A lysine on one helix of the target, a lipid/polyisoprenoid-binding YceI-like domain-containing protein from Bacteroidota, stood out in this site as the meeting point for the starting nanobody's CDR3 contacts.

Target sequence: MKKAIFLGAALSALTIVGCNNAPEADQAVTGEQQEAAATGGTAFNIDTTGSSVEWLGSKPVGQHNGLFKISEGNFSVENGSISAGSFVINTASLTDLDLKAGEGKEKLEGHLKSADFLDTDKFPTAKFEITSVAPLANDSSATHTISGNLTLKDSTKNISFPAKLTIADNNVQAQANFNIDRTLWGLYYGNDKSLGDKFIRPEVNIKLNITANKL

Starting nanobody: QVQLVESGGGLVQAGGSLRLSCAASGRTYSIDAMGWFRQAQGKEREFVATIRWTDGKTYYTNSVKGRFTISRDDATNTVYLQMNSLKPEDTAIYYCAADEYFEGKTPYRADLYDYWGQGTQVTVSS

Computed backbone of the complex, before any changes:
């Protein structure tokens, strides 16, 4: 155990360089598409202005972060718990936050929207659709495990991640911070370790901060 | 910051060959593509060729296809332009250019390239 951790640190000098430079968050458990949860109970509409989806991508020597806009979405609440929900992202809404206008921002945004990445002309929307929500005990930062089908481009995969859900009579808040492997949805550009410092990591950090109000 | 230094220009007779080199230094990890433009006396700067770094895809203007070959050396962050079957109309100052977020739809747009070298003269005598 101690030597495996120490050898993991030495072996992880190769993987720890990846982990130390990769976004620090749990990797979402990814599998095949599942059946969507049945809708029922009380409907809540996502506040698209008050909600955010933040992305972060990285190389060994740098990173960029930005936002997507949610165009529509909802949750269903039954027996004091989220039972179903979905939201749609306008993929062309992708923005970069860390670069200044005229100093690379527009060029990076254009590249990420191109066929090298999201191909937003061909795939104008992405979708997340809840398949299950389960309580998560003994976690200081999360209350539930959310599973759902994430559609990016022409691929749909089920992802599972911890989330903090706050459910009140007229308001639902959901917060999550997890990584996905972009290559599972066909976003391969730059994912070649032989590129050295130009290598673009497969891990993309996603931060959700979603607010919804009772209809 | 990226700095680009060209070399390999000179005088050559029509039908001859030259090989241009451009070495990049500085923040080379930010470069997505490198290529060549040329400017003949009294004319606008025009696109010649570009290579995208991550996948090696190449782009050429029509007048040089089959005669010019662009290539790269990842270890030295150097791009090469092998120019064969040279014609008097190839006479120009050749400029190296680099781009951080290259989009292949508009390789000819000089205003979209972020970094430029000082140029090297190529003269093709008849």
């Amino acid at each position: 155990m101690k030597k495996a951790i120490f050898l993991g640190a030495a072996l992880s000098a190769l993987t720890i360089v990846g982990c130390n430079n990769a976004p620090e968050a749990d990797q979402a458990v990814t599998g095949e598409q599942q059946e969507a949860a049945a809708t029922g109970g009380t409907a809540f509409n996502i506040d698209t202005t008050g909600s955010s989806v933040e992305w972060l991508g990285s190389k060994p020597v740098g990173q960029h972060n930005g936002l997507f806009k949610i165009s529509e979405g909802n949750f269903s609440v039954e027996n004091g718990s989220i039972s179903a929900g979905s939201f749609v992202i306008n993929t062309a809404s992708l923005t970069d936050l860390d670069l200044k206008a005229g100093e690379g921002k527009e060029k990076l945004e254009g590249h990420l929207k191109s066929a090298d990445f999201l191909d937003t002309d061909k795939f104008p929307t992405a979708k997340f659709e809840i398949t299950s929500v389960a309580p998560l005990a003994n976690d200081s930062s999360a209350t539930h495990t959310i599973s759902g089908n994430l559609t990016l481009k022409d691929s749909t995969k089920n992802i599972s991640f911890p989330a903090k859900l706050t459910i009140a009579d007229n308001n639902v808040q959901a917060q999550a911070n997890f990584n996905i492997d972009r290559t599972l949805w066909g976003l391969y550009y730059g994912n070649d370790k032989s590129l050295g410092d130009k290598f673009i990591r497969p891990e993309v950090n996603i931060k959700l901060n979603i607010t919804a109000n009772k209809l | 910051q990226v700095q680009l230094v060209e070399s390999g220009g000179g005088l050559v007779q029509a039908g001859g060959s030259l090989r241009l080199s451009c070495a990049a230094s500085g923040r080379t990890y930010s470069i997505d593509a490198m290529g060549w433009f040329r400017q003949a006396q009294g004319k606008e700067r025009e696109f010649v060729a570009t290579i995208r770094w991550t996948d090696g895809k190449t782009y050429y203007t029509n007048s040089v296809k089959g005669r010019f070959t662009i290539s790269r050396d990842d270890a030295t962050n150097t791009v090469y332009l092998q120019m064969n079957s040279l014609k008097p109309e190839d006479t120009a100052i050749y400029y190296c250019a680099a781009d951080e977020y290259f989009e292949g739809k508009t390789p000819y747009r000089a205003d979209l390239y972020d970094y430029w070298g000082q140029g090297t003269q190529v003269t093709v005598s008849s």

That lysine, K107, formed salt bridges with binder D99 and D114, made a backbone hydrogen bond with binder L112 and lay against binder Y101. In CDR2, R52 paired with target D116 and T54 hydrogen-bonded to target Y189. In CDR1, Y29 rested on target V61 and D197. All structures and outcomes here were predicted, and none was confirmed by experiment. Each variant was made from the best design so far, called the baseline.

## Variant 1: S30D

S30D in CDR1 ranked better than the starting design and became the baseline. The serine had no lasting contact with the target, whereas the aspartate formed a salt bridge with target K59 and a hydrogen bond with target H64. The carboxylate probably helped by giving these neighbouring strand residues a polar partner. Other contacts also appeared, including binder Y29 against target G62 and binder Y101 against target L99.

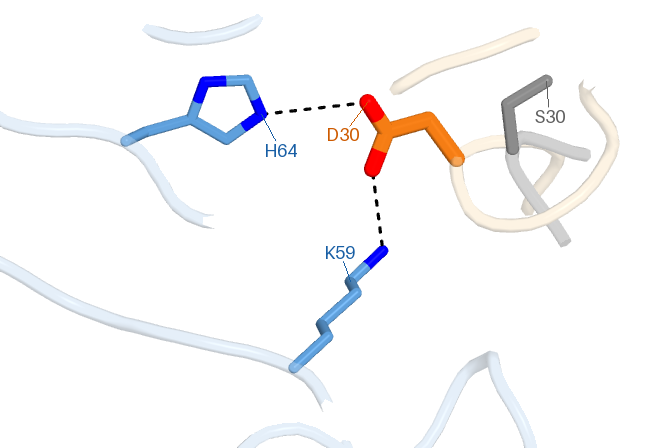
S30D beside target K59 and H64, with the old side chain gray, the new one orange and target residues blue. The close-ups each come from a single predicted structure, whose polar contacts are dashed; a bond that most other predictions lack is treated as absent in the text.

## Variant 2: R52Q

R52Q in CDR2 was strongly disfavored by the calculation and was dropped. The arginine had formed a salt bridge with target D116, and with glutamine the nanobody could not be placed reliably. Glutamine can donate hydrogen bonds, but it probably lacked the charge and reach to serve this aspartate.

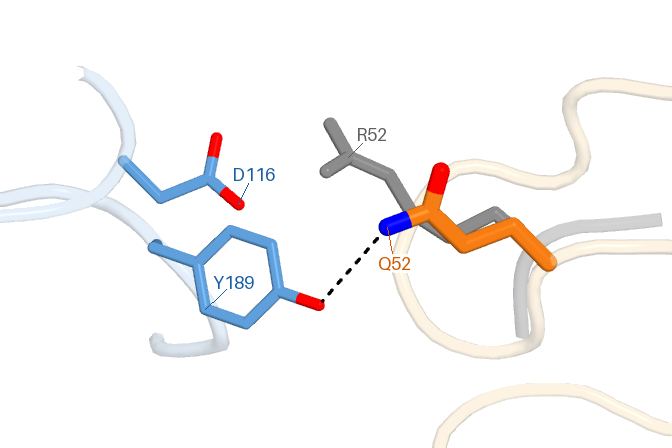
R52Q near target D116 and Y189.

## Variant 3: Y101R

Y101R in CDR3 ranked far worse than the baseline. The tyrosine had nestled against target L99, G104, K107 and L108, while the arginine variant had no dependable binding geometry. A positive charge was probably a poor match for a patch of leucines beside a lysine.

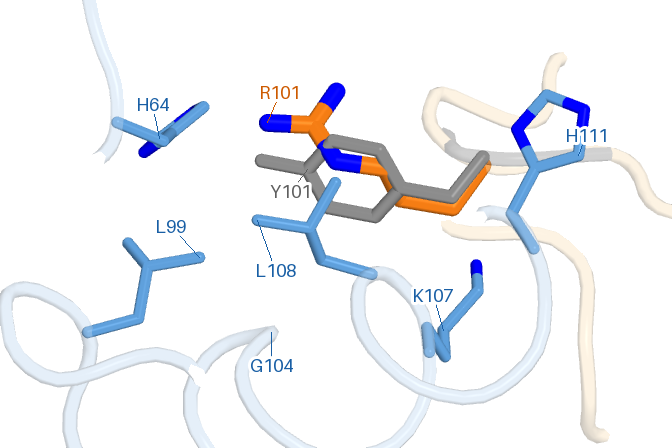
Y101R among target L99, G104, K107 and L108.

## Variant 4: R52G

The R52G variant was expected to be a much weaker binder. Glycine removed the side chain that had paired with target D116, and the predicted complex became uncertain. Added loop flexibility may have compounded the loss of the salt bridge.

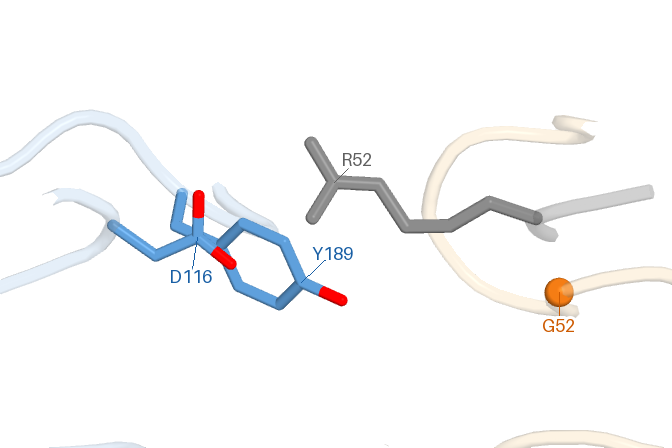
R52G with target D116 and Y189.

## Variant 5: Y101L

Y101L was far inferior by the score. Leucine still touched target G104 and K107 but no longer reached L99 or L108. In CDR1, Y29 and D30 lost their polar bonds to target K59, although D32 gained a salt bridge to it. Hydrophobicity alone apparently could not replace the long, flat tyrosine side chain.

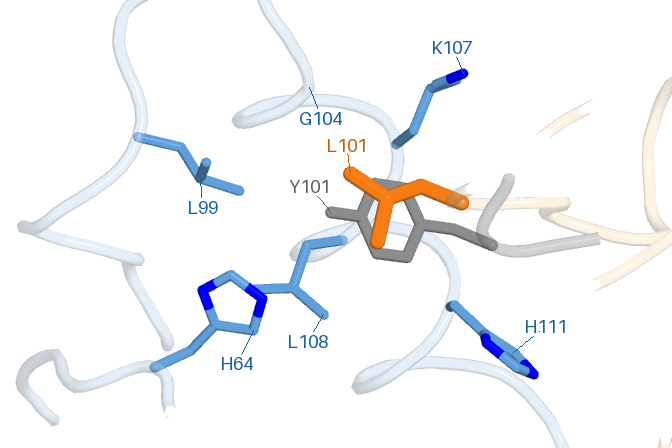
Y101L facing target L99, G104, K107 and L108.

## Variant 6: D30F

D30F was computed to be highly unfavorable, so the aspartate stayed. The mutation removed the carboxylate that had engaged target K59 and H64, and no trustworthy arrangement of the complex emerged. A bulky nonpolar ring seemed ill suited to this polar spot.

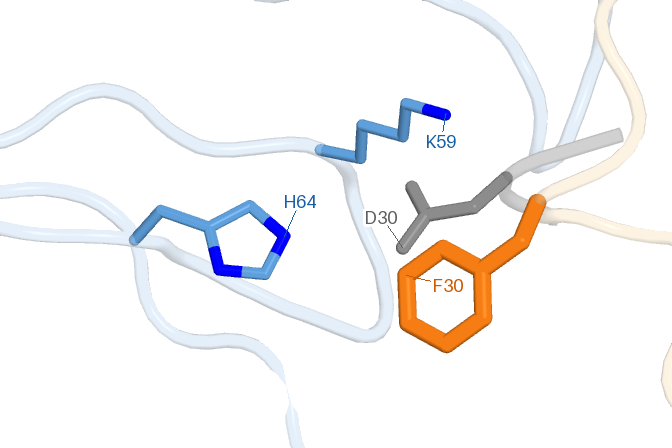
D30F next to target K59 and H64.

## Variant 7: R52I

R52I ranked far worse than the baseline. Isoleucine had no way to continue the salt bridge with target D116, and the nanobody's placement was unresolved. Polar, minimal and hydrophobic replacements had now fared alike, suggesting that the long, positively charged side chain mattered.

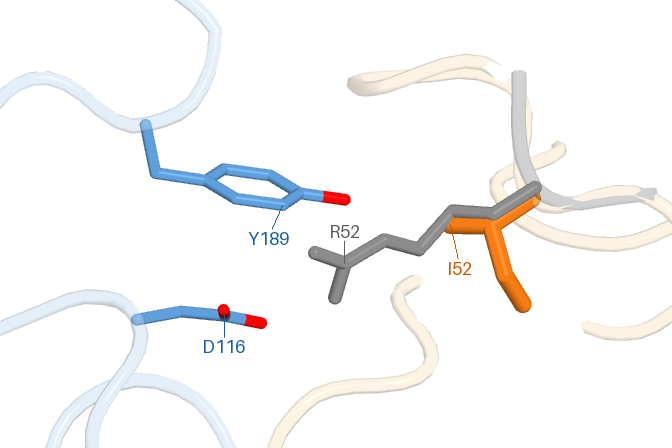
R52I laid onto the earlier design's pose, near target D116 and Y189.

## Variant 8: Y101Q

The calculation strongly disfavored Y101Q. The ring that had covered target L99, G104, K107 and L108 was gone, and the prediction did not settle on a binding mode. A flexible polar amide probably offered too little surface for this largely nonpolar patch.

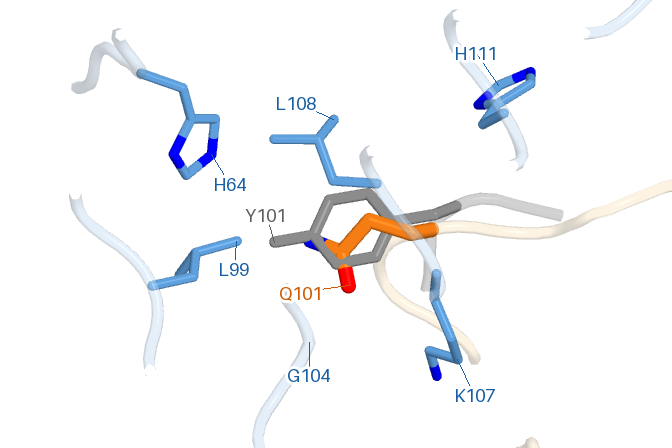
Y101Q alongside target L99, G104, K107 and L108.

## Variant 9: T54V

T54V in CDR2 was superior by the score and joined S30D in the baseline. Threonine had both hydrogen-bonded to target Y189 and leaned against it, while valine kept only the packing. The two side chains have similar shapes, with a methyl in place of the hydroxyl. A nonpolar neighbour may have suited the ring better, since a hydrogen bond does not always repay the cost of taking a hydroxyl out of water.

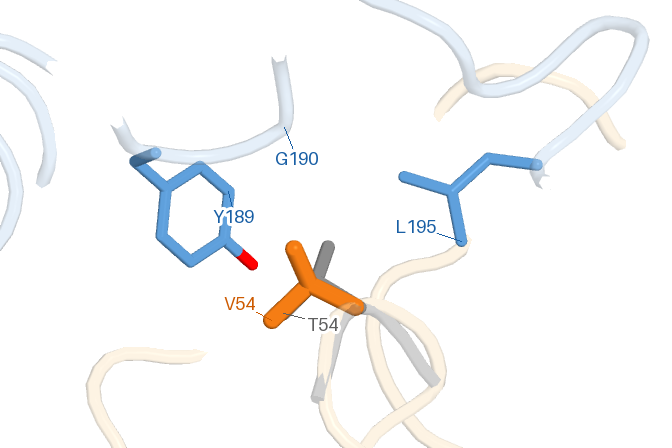
T54V beside target Y189, G190 and L195.

## Variant 10: I31V and D99Y

With I31V in CDR1 and D99Y in CDR3, the nanobody was expected to be a much stronger binder, and both mutations entered the baseline. Binder position 31 kept its backbone hydrogen bond to target K198. At position 99, the salt bridge to target K107 gave way to tyrosine packing against that lysine. Binder F102 gained a backbone hydrogen bond to target H111, while binder Y101 lost a hydrogen bond to target H64.

An aromatic ring can cover a lysine's hydrocarbon stem, which may have been useful with binder D114 already answering the charge. Neither mutation was tried alone, however, so the credit could not be assigned.

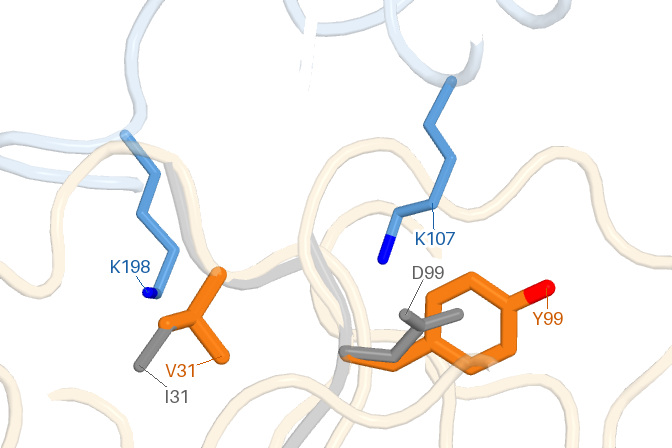
I31V and D99Y with target K198 and K107.

## Variant 11: Y29S and R52P

Together, Y29S and R52P were computed to be very unfavorable. Serine kept the backbone hydrogen bond to target K59 and the contact with D197, but lost the ring's packing against K59, V61 and G62. Proline gave up the salt bridge to target D116 without finding another partner, and binder D32 lost its hydrogen bond to target Y189. Given the earlier results at position 52, R52P might have explained the drop alone, leaving the cost of Y29S unknown.

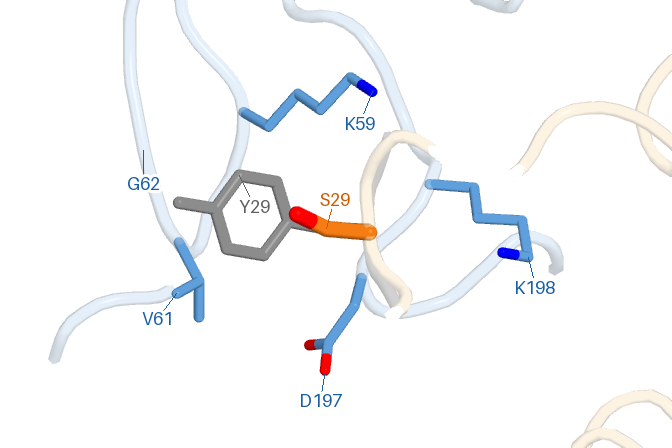
Y29S near target K59, V61, G62 and D197.

## Variant 12: Y29H and D30R

The pair Y29H and D30R ranked far worse than the baseline. Binder Y29 and D30 had both engaged target K59 and its neighbours, and the variant's position was too uncertain to assign new contacts. Arginine plausibly repelled the lysine that aspartate had attracted, though its effect could not be separated from that of the histidine.

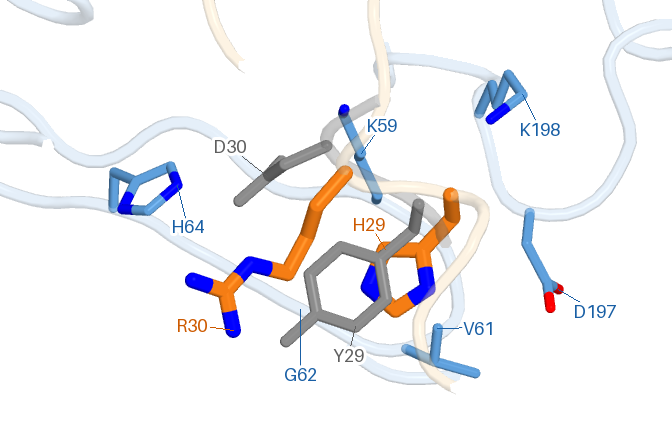
Y29H and D30R laid onto the earlier design's pose, by target K59, V61, G62 and H64.

## Variant 13: D32L

D32L in CDR1 was heavily disfavored by the calculation. The aspartate had hydrogen-bonded to target Y189, and the leucine variant yielded no reliable complex. Unlike binder position 54, which contacted the same tyrosine, this position appeared to need its polar group.

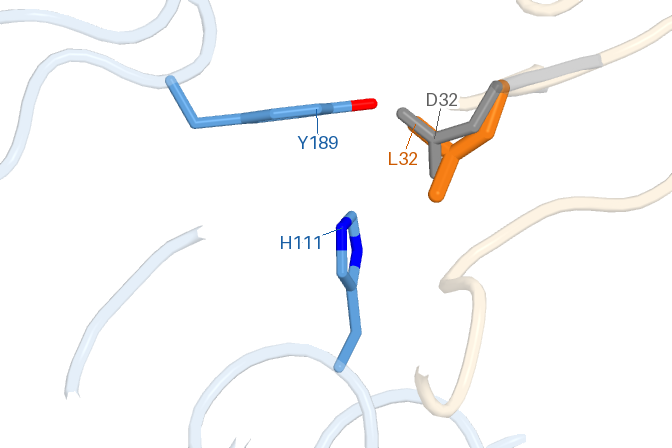
D32L laid onto the earlier design's pose, with target H111 and Y189.

## Variant 14: Y99D and F102P

Y99D combined with F102P was far inferior by the score. Aspartate restored the salt bridge to target K107 in place of the ring's packing, and proline retained the backbone hydrogen bond to target H111. Binder E103 shifted from target H111 to G110, and binder V54 picked up target L195. The result was consistent with a preference for tyrosine at position 99, but proline's constraint on the loop could also have been responsible.

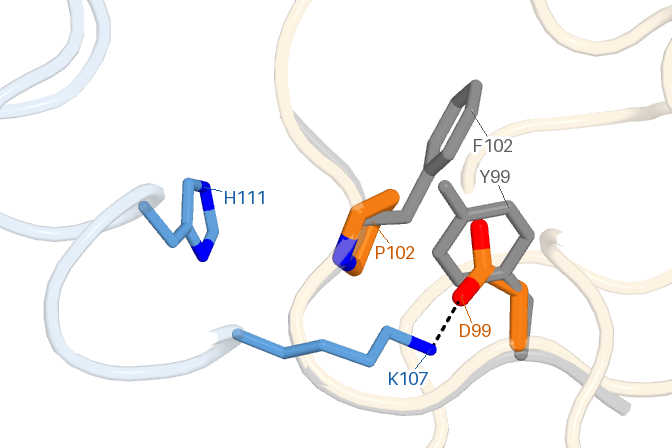
Y99D and F102P beside target K107 and H111.

## Variant 15: Y101T

The Y101T variant was expected to be a far weaker binder. Threonine stayed against target K107 and L108 but fell short of L99 and G104. Hydrogen bonds from binder D30 to target H64 and from binder D32 to target Y189 also disappeared. As with leucine, partial coverage of the patch seemed insufficient and came with disturbances in CDR1.

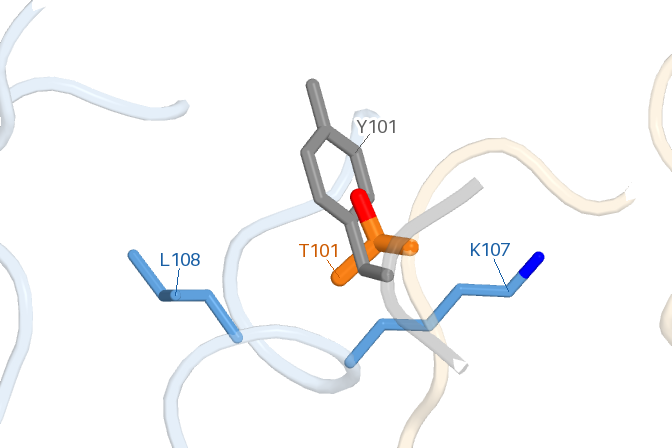
Y101T at target K107 and L108, with the old binder laid onto the new pose.

## Variant 16: E103L

E103L in CDR3 ranked worse and was not kept. Glutamate had rested against target H111, and leucine touched both H111 and G110. The contacts did not explain the decline.

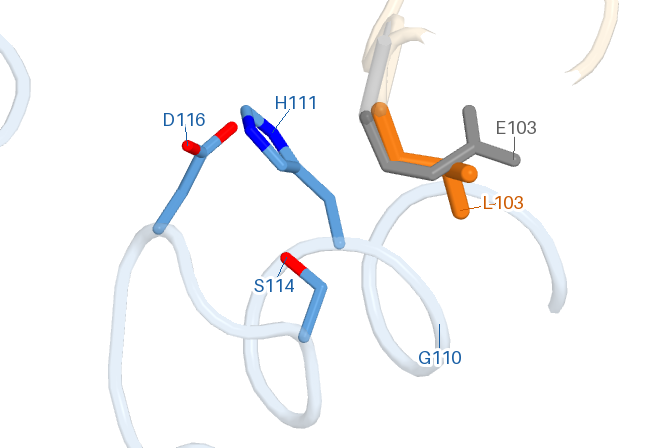
E103L near target G110, H111, S114 and D116.

## The best design and the target's preferences

Variant 10, carrying S30D, I31V, T54V and D99Y, was the best overall. It ranked far better than the start, and its interface was predicted with confidence.

Final nanobody: QVQLVESGGGLVQAGGSLRLSCAASGRTYDVDAMGWFRQAQGKEREFVATIRWVDGKTYYTNSVKGRFTISRDDATNTVYLQMNSLKPEDTAIYYCAAYEYFEGKTPYRADLYDYWGQGTQVTVSS

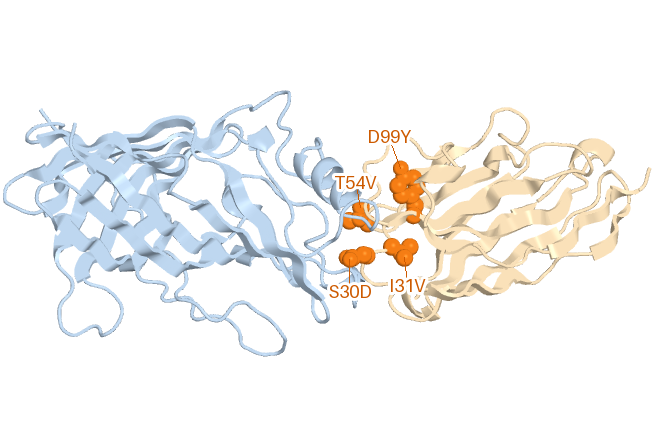
The final complex, with the target pale blue, the binder pale orange and side chains that differ from the start as orange spheres.

The predictions favored aromatic packing on the target helix around K107. Binder Y101 spanned target L99, G104, K107 and L108, and no replacement tried came close. Binder Y99 lay against the same lysine while D114 paired with its charge, although the gain with Y99 was seen only alongside V31.

Elsewhere, they favored matched polar partners: binder D30 for target K59 and H64, binder R52 for target D116, and binder D32 for target Y189. At binder position 54, nonpolar valine was preferred to threonine. Binder Y29 covered target K59, V61, G62 and D197, but its contribution was never isolated.

The calculations argued against removing the ring at binder position 101, neutralizing R52, or putting hydrophobic side chains at positions 30 and 32 and, less severely, 103. Arginine at 30 and proline at 102 were also suspect, though each was tried only with another mutation.